Engineer: What surface of the target does the binder cover?

Analyst: A stretch of helices, strands and loops on a bacterial methyltransferase domain protein, with both hydrophobic and charged side chains. The 70-residue minibinder lays two helices across it. The structures are modeled, so every effect on binding is a prediction rather than a measurement.

Engineer: The target sequence is MDPKFWPNKEAEKLRYIEHNNDVEDPRYQSFLKPIVDKVVADQKSTDKGLDYGAGPGPVVQYLLDQVGFKISLFDPFFHNHPENLKQTYDYIILTEVVEHFHSPKEEFHKLSHLLKPGGSLYILTHPYDDSINFESWYYKNDRTHTFFYTAEAFAWILNQYGFKNLEIHNRIIILKK

The starting binder is MSEKKKALIELLEYLFDQYEEAKNAYKEIDNAPPGVMSQEEADRLLGIQLAKMIFLMLLMSEVKDEIKKQ

Structure prediction before any mutation:
């Protein structure tokens, strides 16, 4: 994504603060429960996990702890634990993080290197409704046709980052190393 | 500017348009009136748009890197 469309670091941190969710807020827990449930179904409680971009209220860690899963945290502003980036994990969870990547290529390379062989990257995201400075266009796409072609190219580009498989489970995207 | 660089910039602009189209499709599905589709069906379609957006982000990154080499 072109850097001119991304907020600066201080604006990014302020946005995280404004969207800081109370770990006990049942509405945000309900939003995140599907990705937590998918991880619990796929992984063992002894597997090593990382919550990348955890934010100030790490709801994923809270929900996982209630079912006996321990997860490491990393967030450059709220849980800056660089030692957690010197290990590898069986799984990594990204909630509402991917849409903020300034350098997606570098971030996905980093994430791939943090995964053990056979590890899984779990992504739950919601596109920002931030306006960018240009006119909106009329919607006109062939969703089914475009998706078929995109899926083949998608598999090829993911392989360049060391991911062998993609699964879509409702709003959860899973990349397997 | 070389012909290759011009073509890559045009491709980047096309990919950006496709990314915005997927974002708008996401918004359309997410804002659909109650009763148009089940929440399960809406979530599946939303997941497809999110996967497209992730793919396009990565592909645009690769094309931007290639432009810088020109």

Each variant is compared with its parent, the best design so far. With Tyr19 to His, does the binder hold the target more or less avidly?

Analyst: About equally, by prediction. Neither ring makes a lasting target contact from this helix 1 position, which may explain the indifference. The parent stays.

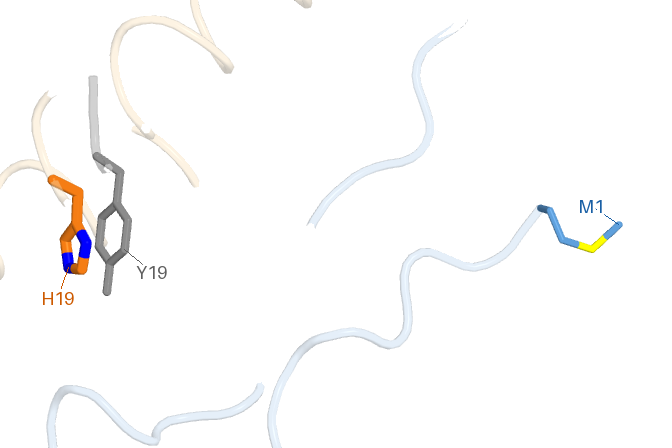
Tyr19 to His with target Met1; close-ups show the old side chain gray, the new one orange and target residues blue. Here and below, any dashes link polar atoms that lie close in one sampled model; the description keeps to bonds found in a majority of the models.

Engineer: Is the Phe55 to Leu variant worth pursuing?

Analyst: Yes, it is predicted to bind better and becomes the parent. On helix 2, phenylalanine rests against target Ala153, Phe154 and Ile157. Leucine keeps Phe154 and reaches Leu158 and Leu166, suggesting that a smaller, branched side chain fits this hydrophobic patch better. Nearby binder residues gain nonpolar contacts too, although binder Asp30 loses its salt bridge to target Arg171.

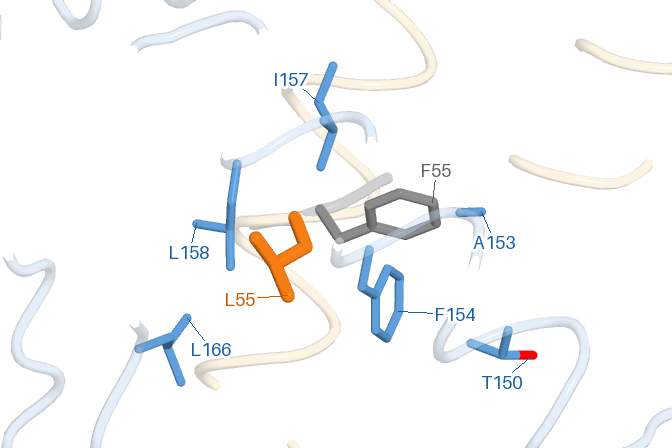
Phe55 to Leu among target Ala153, Phe154, Ile157, Leu158 and Leu166.

Engineer: What would you expect from Lys27 to Ile with Asp43 to Asn?

Analyst: Probably no change in binding, so neither is kept. Ile27 gives helix 1 a contact with target Asp129, while Asn43 on helix 2 retains target Asn170 but lets go of Arg171. Small gains and losses may cancel.

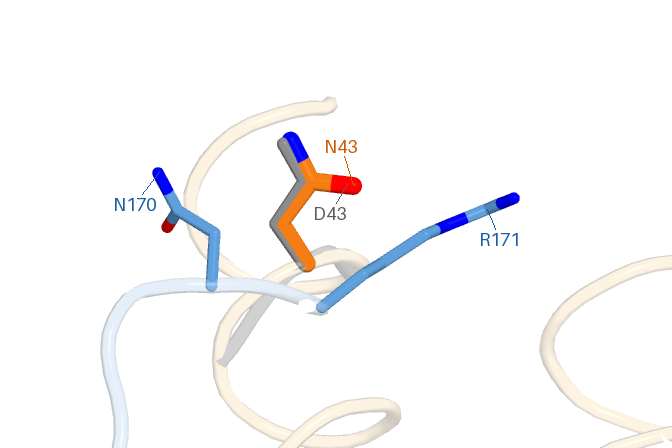
Asp43 to Asn beside target Asn170 and Arg171, with the old binder overlaid on the new pose.

Engineer: Could Leu12 to Ser with Glu20 to Pro weaken the interaction?

Analyst: Yes, it is predicted to, and the parent stays. Neither original helix 1 residue holds the target steadily. Ser12 only grazes target Tyr139, Pro20 finds no partner, and the binder shifts. Proline interrupts helical hydrogen bonding and serine removes hydrophobic bulk, so either might unsettle the helix.

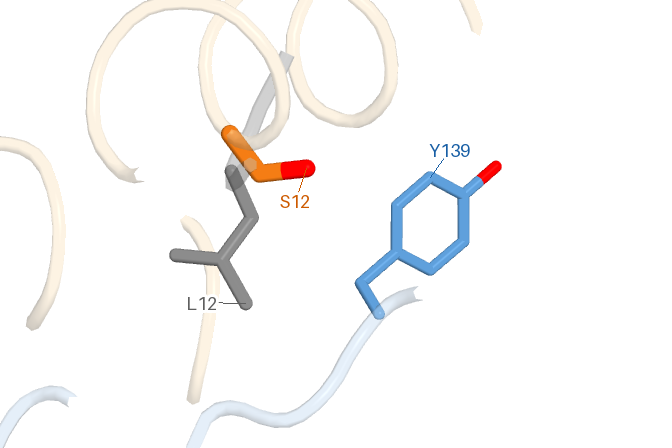
Leu12 to Ser near target Tyr139, with the old binder overlaid on the new pose.

Engineer: How would binding shift with Asp65 to Arg?

Analyst: It is expected to weaken, so Asp65 stays. This helix 2 aspartate forms a salt bridge with target Lys105. Arginine puts a positive charge beside that lysine, plausibly turning attraction into repulsion. The binder moves and loses contacts elsewhere.

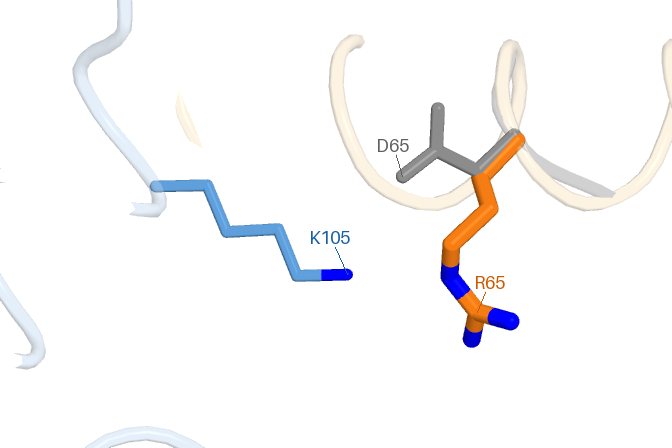
Asp65 to Arg beside target Lys105, with the old binder overlaid on the new pose.

Engineer: Does Asp43 to Glu with Leu58 to Met bind more or less avidly?

Analyst: About equally in the model, so the parent stands. On helix 2, the longer Glu43 adds a salt bridge to target Arg171. Met58 keeps target Phe108, Ile157 and Tyr161 but loses Pro104. Better charge pairing may offset a looser hydrophobic fit.

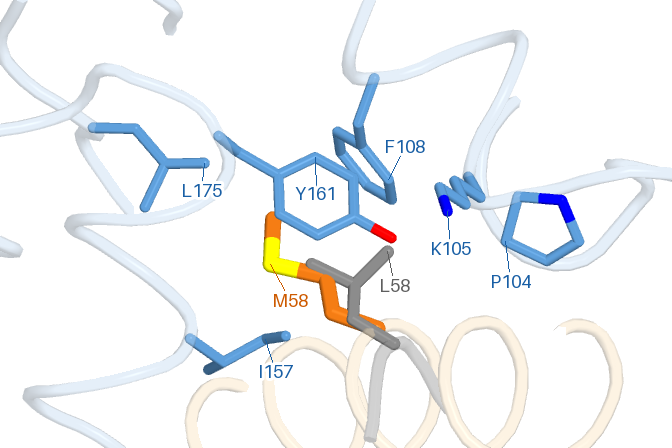
Leu58 to Met among target Pro104, Phe108, Ile157 and Tyr161.

Engineer: Is Glu20 to Gln with Glu62 to Arg worth pursuing?

Analyst: No, predicted binding is worse. Position 20 has no stable target contact either way. On helix 2, Glu62 forms a salt bridge with target Lys105 and a hydrogen bond with Tyr161; arginine loses both and lies against Trp156 and Ile157. That charge reversal is the likelier cause, though it is not tested alone.

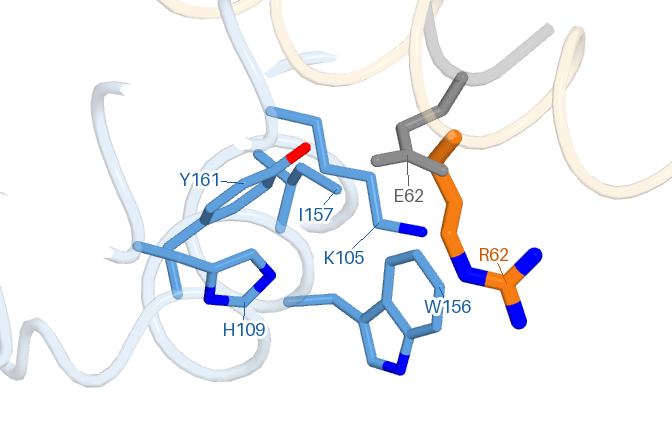
Glu62 to Arg with target Lys105, Trp156, Ile157 and Tyr161.

Engineer: What should Phe16 to Met with Gln18 to Phe do to binding strength?

Analyst: Next to nothing, by prediction, and neither carries forward. On helix 1, Met16 keeps the contact with target Trp137 and adds Phe134 as the pose shifts, while binder Lys23 loses target Pro127. Neither residue at 18 engages the target steadily.

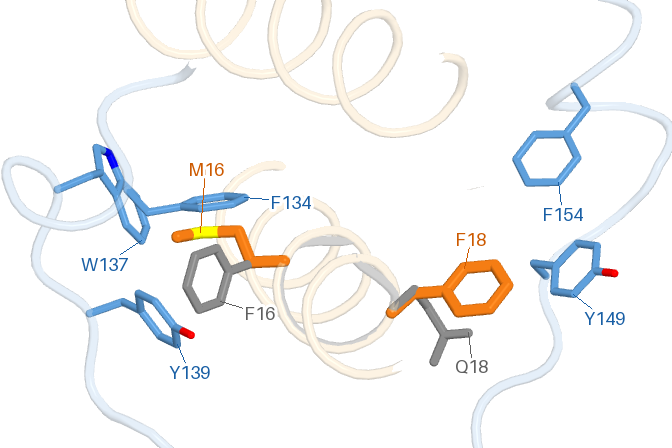
Phe16 to Met and Gln18 to Phe with target Phe134, Trp137 and Tyr149, the old binder overlaid on the new pose.

Engineer: Could Gly47 to Tyr weaken the interaction?

Analyst: Yes, the predicted loss is large, so glycine stays. From helix 2 it lightly brushes target Ile168, Asn170, Arg171 and Ile173. There is probably no room for a ring, but the variant cannot be placed reliably, so crowding remains an inference.

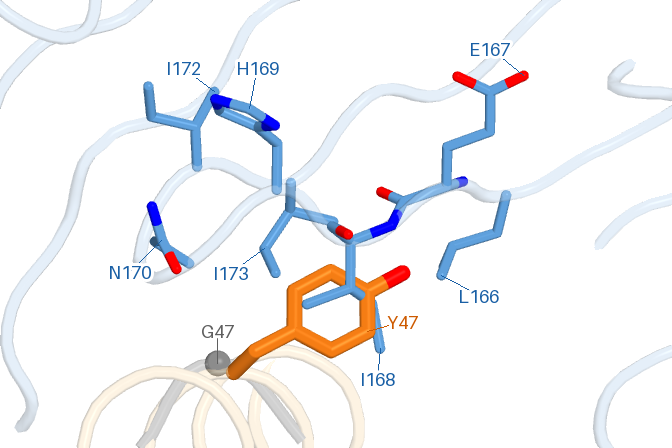
Gly47 to Tyr, superimposed on the parent's pose, with target Ile168, Asn170 and Ile173.

Engineer: How would binding respond to Asp17 to Asn, Lys27 to Val, Ile48 to Leu and Ala51 to Leu?

Analyst: It is expected to weaken sharply, and none is kept. No dependable pose emerges. In the parent, Asp17 on helix 1 pairs with target Arg143, and Lys27 has no steady partner. On helix 2, Ile48 skims target Ile168, and Ala51 nestles against Leu166 and Ile168. Lost charge at 17 or added bulk at 51 could be responsible.

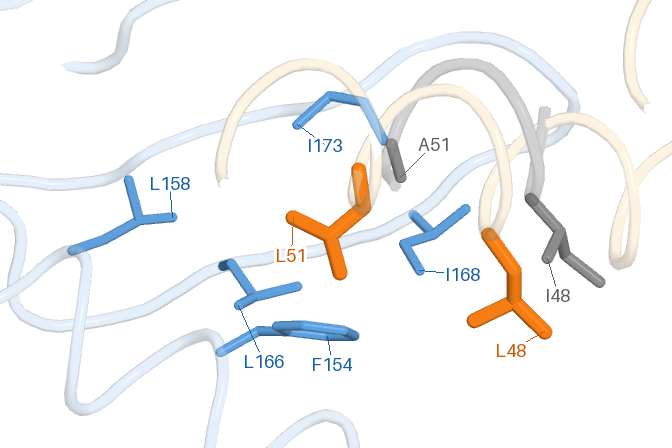
Ala51 to Leu and Ile48 to Leu with target Leu166, Ile168 and Ile173.

Engineer: Is the Phe16 to Arg variant more or less avid than the parent?

Analyst: Computed binding is about equal, so Phe16 remains. Arginine gives up the contact with target Trp137 and the binder shifts, suggesting that this contact contributes little here.

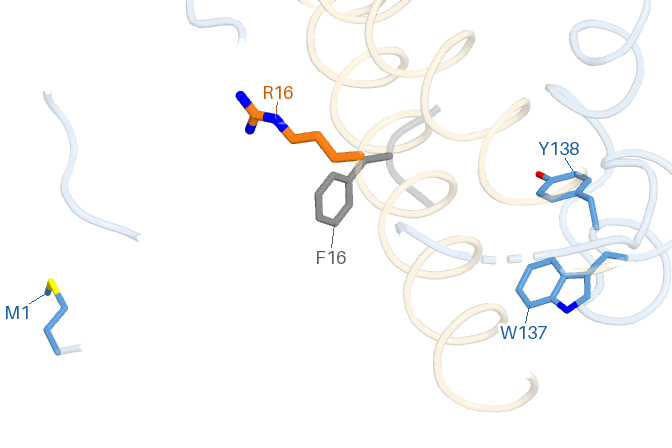
Phe16 to Arg with target Met1, Trp137 and Tyr138.

Engineer: Does Tyr14 to Asp with Met57 to Arg merit pursuing?

Analyst: Yes, modeled binding improves, making this the parent. On helix 1, Tyr14 leans on target His145, which Asp14 hardly reaches. On helix 2, Met57 touches target Trp6, Val98, Pro104 and Phe108; arginine keeps Pro104 and hydrogen-bonds to Tyr128 and the Phe101 backbone. A long chain with a polar tip may suit that spot, but the pose also shifts, and neither substitution is isolated.

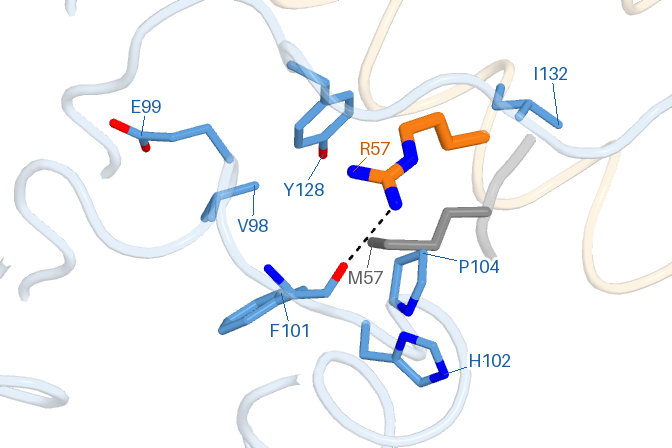
Met57 to Arg among target Val98, Phe101, Pro104 and Tyr128.

Engineer: What do you expect of Gln18 to Lys with Lys52 to Met?

Analyst: Much weaker predicted binding, so both are dropped. In this parent, Gln18 hydrogen-bonds to target Thr150, and Lys52 on helix 2 lies along target Phe154. Gln18 had no such bond when phenylalanine was tolerated there, so it may matter more now. Without a trustworthy pose, the cause stays open.

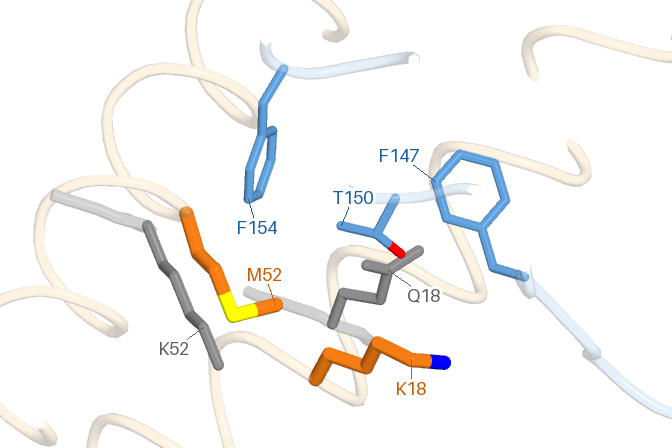
Gln18 to Lys and Lys52 to Met, superimposed on the parent's pose, with target Phe147, Thr150 and Phe154.

Engineer: Could Met1 to Phe, Gln18 to Leu, Glu40 to Asp and Leu59 to Phe weaken binding?

Analyst: Yes, greatly in the model, and the parent stays. Position 1, in a loop, has no steady target contact, and position 40 on helix 2 still just brushes target Asn170. Leu18 cannot make the hydrogen bond to target Thr150. On helix 2, Phe59 keeps target Ala153 and Trp156 but loses Phe154 and Ile157. Either of those last two substitutions could explain the drop.

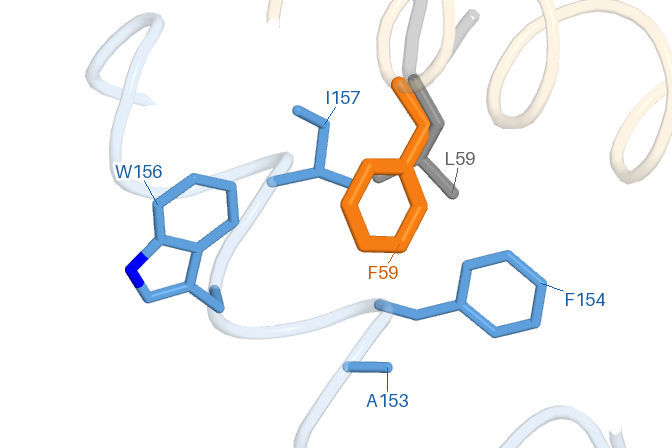
Leu59 to Phe with target Ala153, Phe154, Trp156 and Ile157.

Engineer: How would binding shift with Leu50 to Ala and Lys64 to Gly?

Analyst: It is predicted to strengthen, and both helix 2 substitutions carry forward. Leu50 meets target Thr125, His126 and Pro127, while alanine keeps only Pro127. Position 64 trades a faint contact with target Asn133 for one with Trp137. Binder Tyr26 gains a hydrogen bond to target His126, and binder Lys27 reaches target Tyr128. Less bulk may let helix 1 settle against this loop, though the contacts do not establish that.

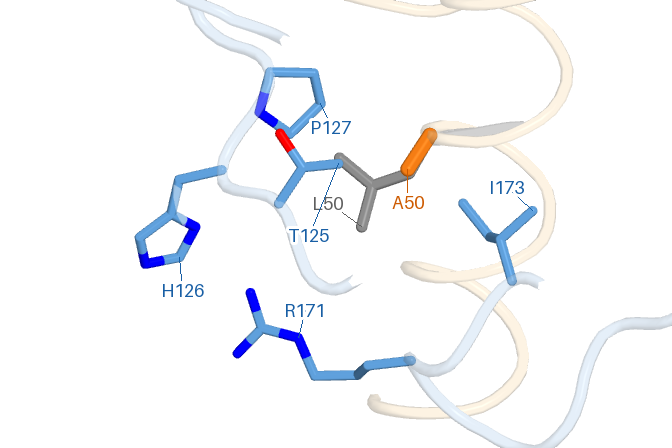
Leu50 to Ala beside target Thr125, His126 and Pro127.

Engineer: With Asp17 to Leu, Lys23 to Tyr, Gly47 to Phe and Ile48 to Met, is binding more or less avid?

Analyst: Far less, by prediction, so none is retained. The variant has no reliable placement. In the parent, Lys23 and Ile48 only graze target Tyr128 and Ile168, respectively. A ring at 47 echoes the damaging tyrosine, but removing Asp17's salt bridge to target Arg143 may also contribute.

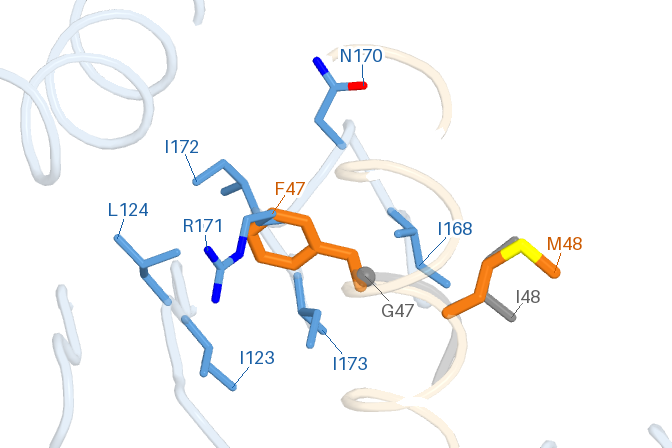
Gly47 to Phe and Ile48 to Met, superimposed on the parent's pose, with target Ile168, Asn170, Arg171 and Ile173.

Engineer: Is a variant with Leu12 to Trp, Gln49 to His, Arg57 to Lys and Met60 to Ile worth pursuing?

Analyst: Yes, it is expected to bind better and becomes the parent. Trp12 keeps target Trp137 and adds a second aromatic partner, Phe134. Lys57 exchanges arginine's hydrogen bonds to the target's Val98 and Phe101 backbones for a salt bridge with Asp130 and a bond to the Ser131 backbone. On helix 2, Ile60 sits against target Ile132, which methionine only skims, while position 49 still lacks a partner. The gains cluster on one target loop, suggesting a shared effect.

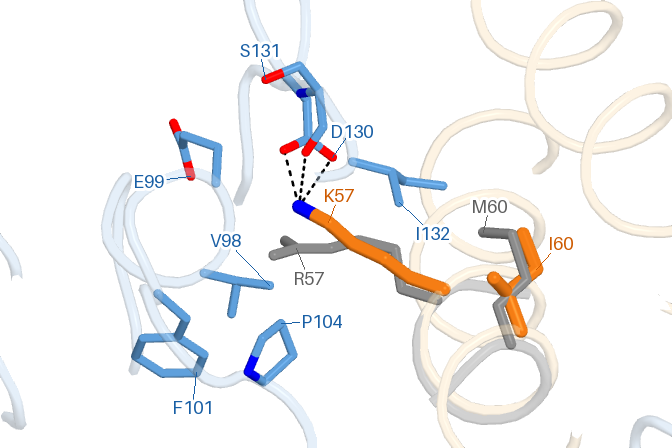
Arg57 to Lys and Met60 to Ile with target Pro104, Asp130, Ser131 and Ile132.

Engineer: Which design is best overall?

Analyst: That last variant, with a confidently modeled interface and far better predicted binding than the start. It carries Trp12, Asp14, His49, Ala50, Leu55, Lys57, Ile60 and Gly64. Its sequence is MSEKKKALIELWEDLFDQYEEAKNAYKEIDNAPPGVMSQEEADRLLGIHAAKMILLKLLISEVGDEIKKQ

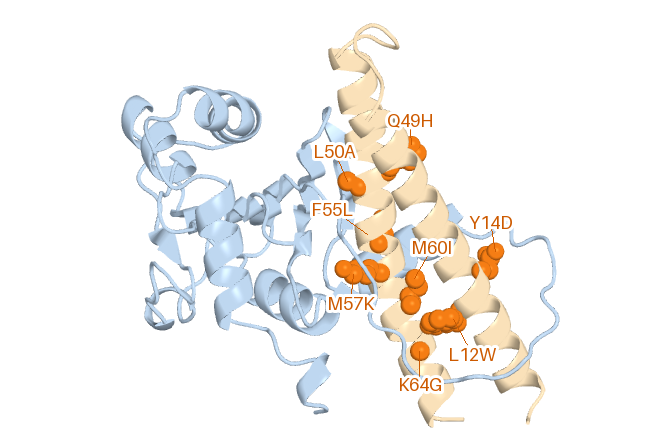
The final complex, with the target pale blue, the binder pale orange and side chains that differ from the start as orange spheres.

Engineer: What does this target want from a binder?

Analyst: The predictions favor an aliphatic face on helix 2, with Ile54, Leu55, Leu58 and Leu59 covering the patch around target Phe108, Phe154 and Ile157. Leucine at 55 is the only improvement shown alone. Small residues appear to suit binder positions 47, 50 and 51.

Around that core, they favor complementary charges: binder Glu62 and Asp65 at target Lys105, Asp17 at target Arg143, and Lys57 at target Asp130. Binder Gln18 supplies hydrogen bonds to target Tyr149 and Thr150, while hydrophobic Trp12 and Ile60 cover the target loop from Ile132 to Trp137. Apart from Asp65, the support for these comes from combined substitutions.

The predictions argue most directly against a ring at 47 and positive charge facing target Lys105. More tentatively, they discourage bulk at 51 or 59, proline within helix 1, and removing the polar contacts at 17 and 18.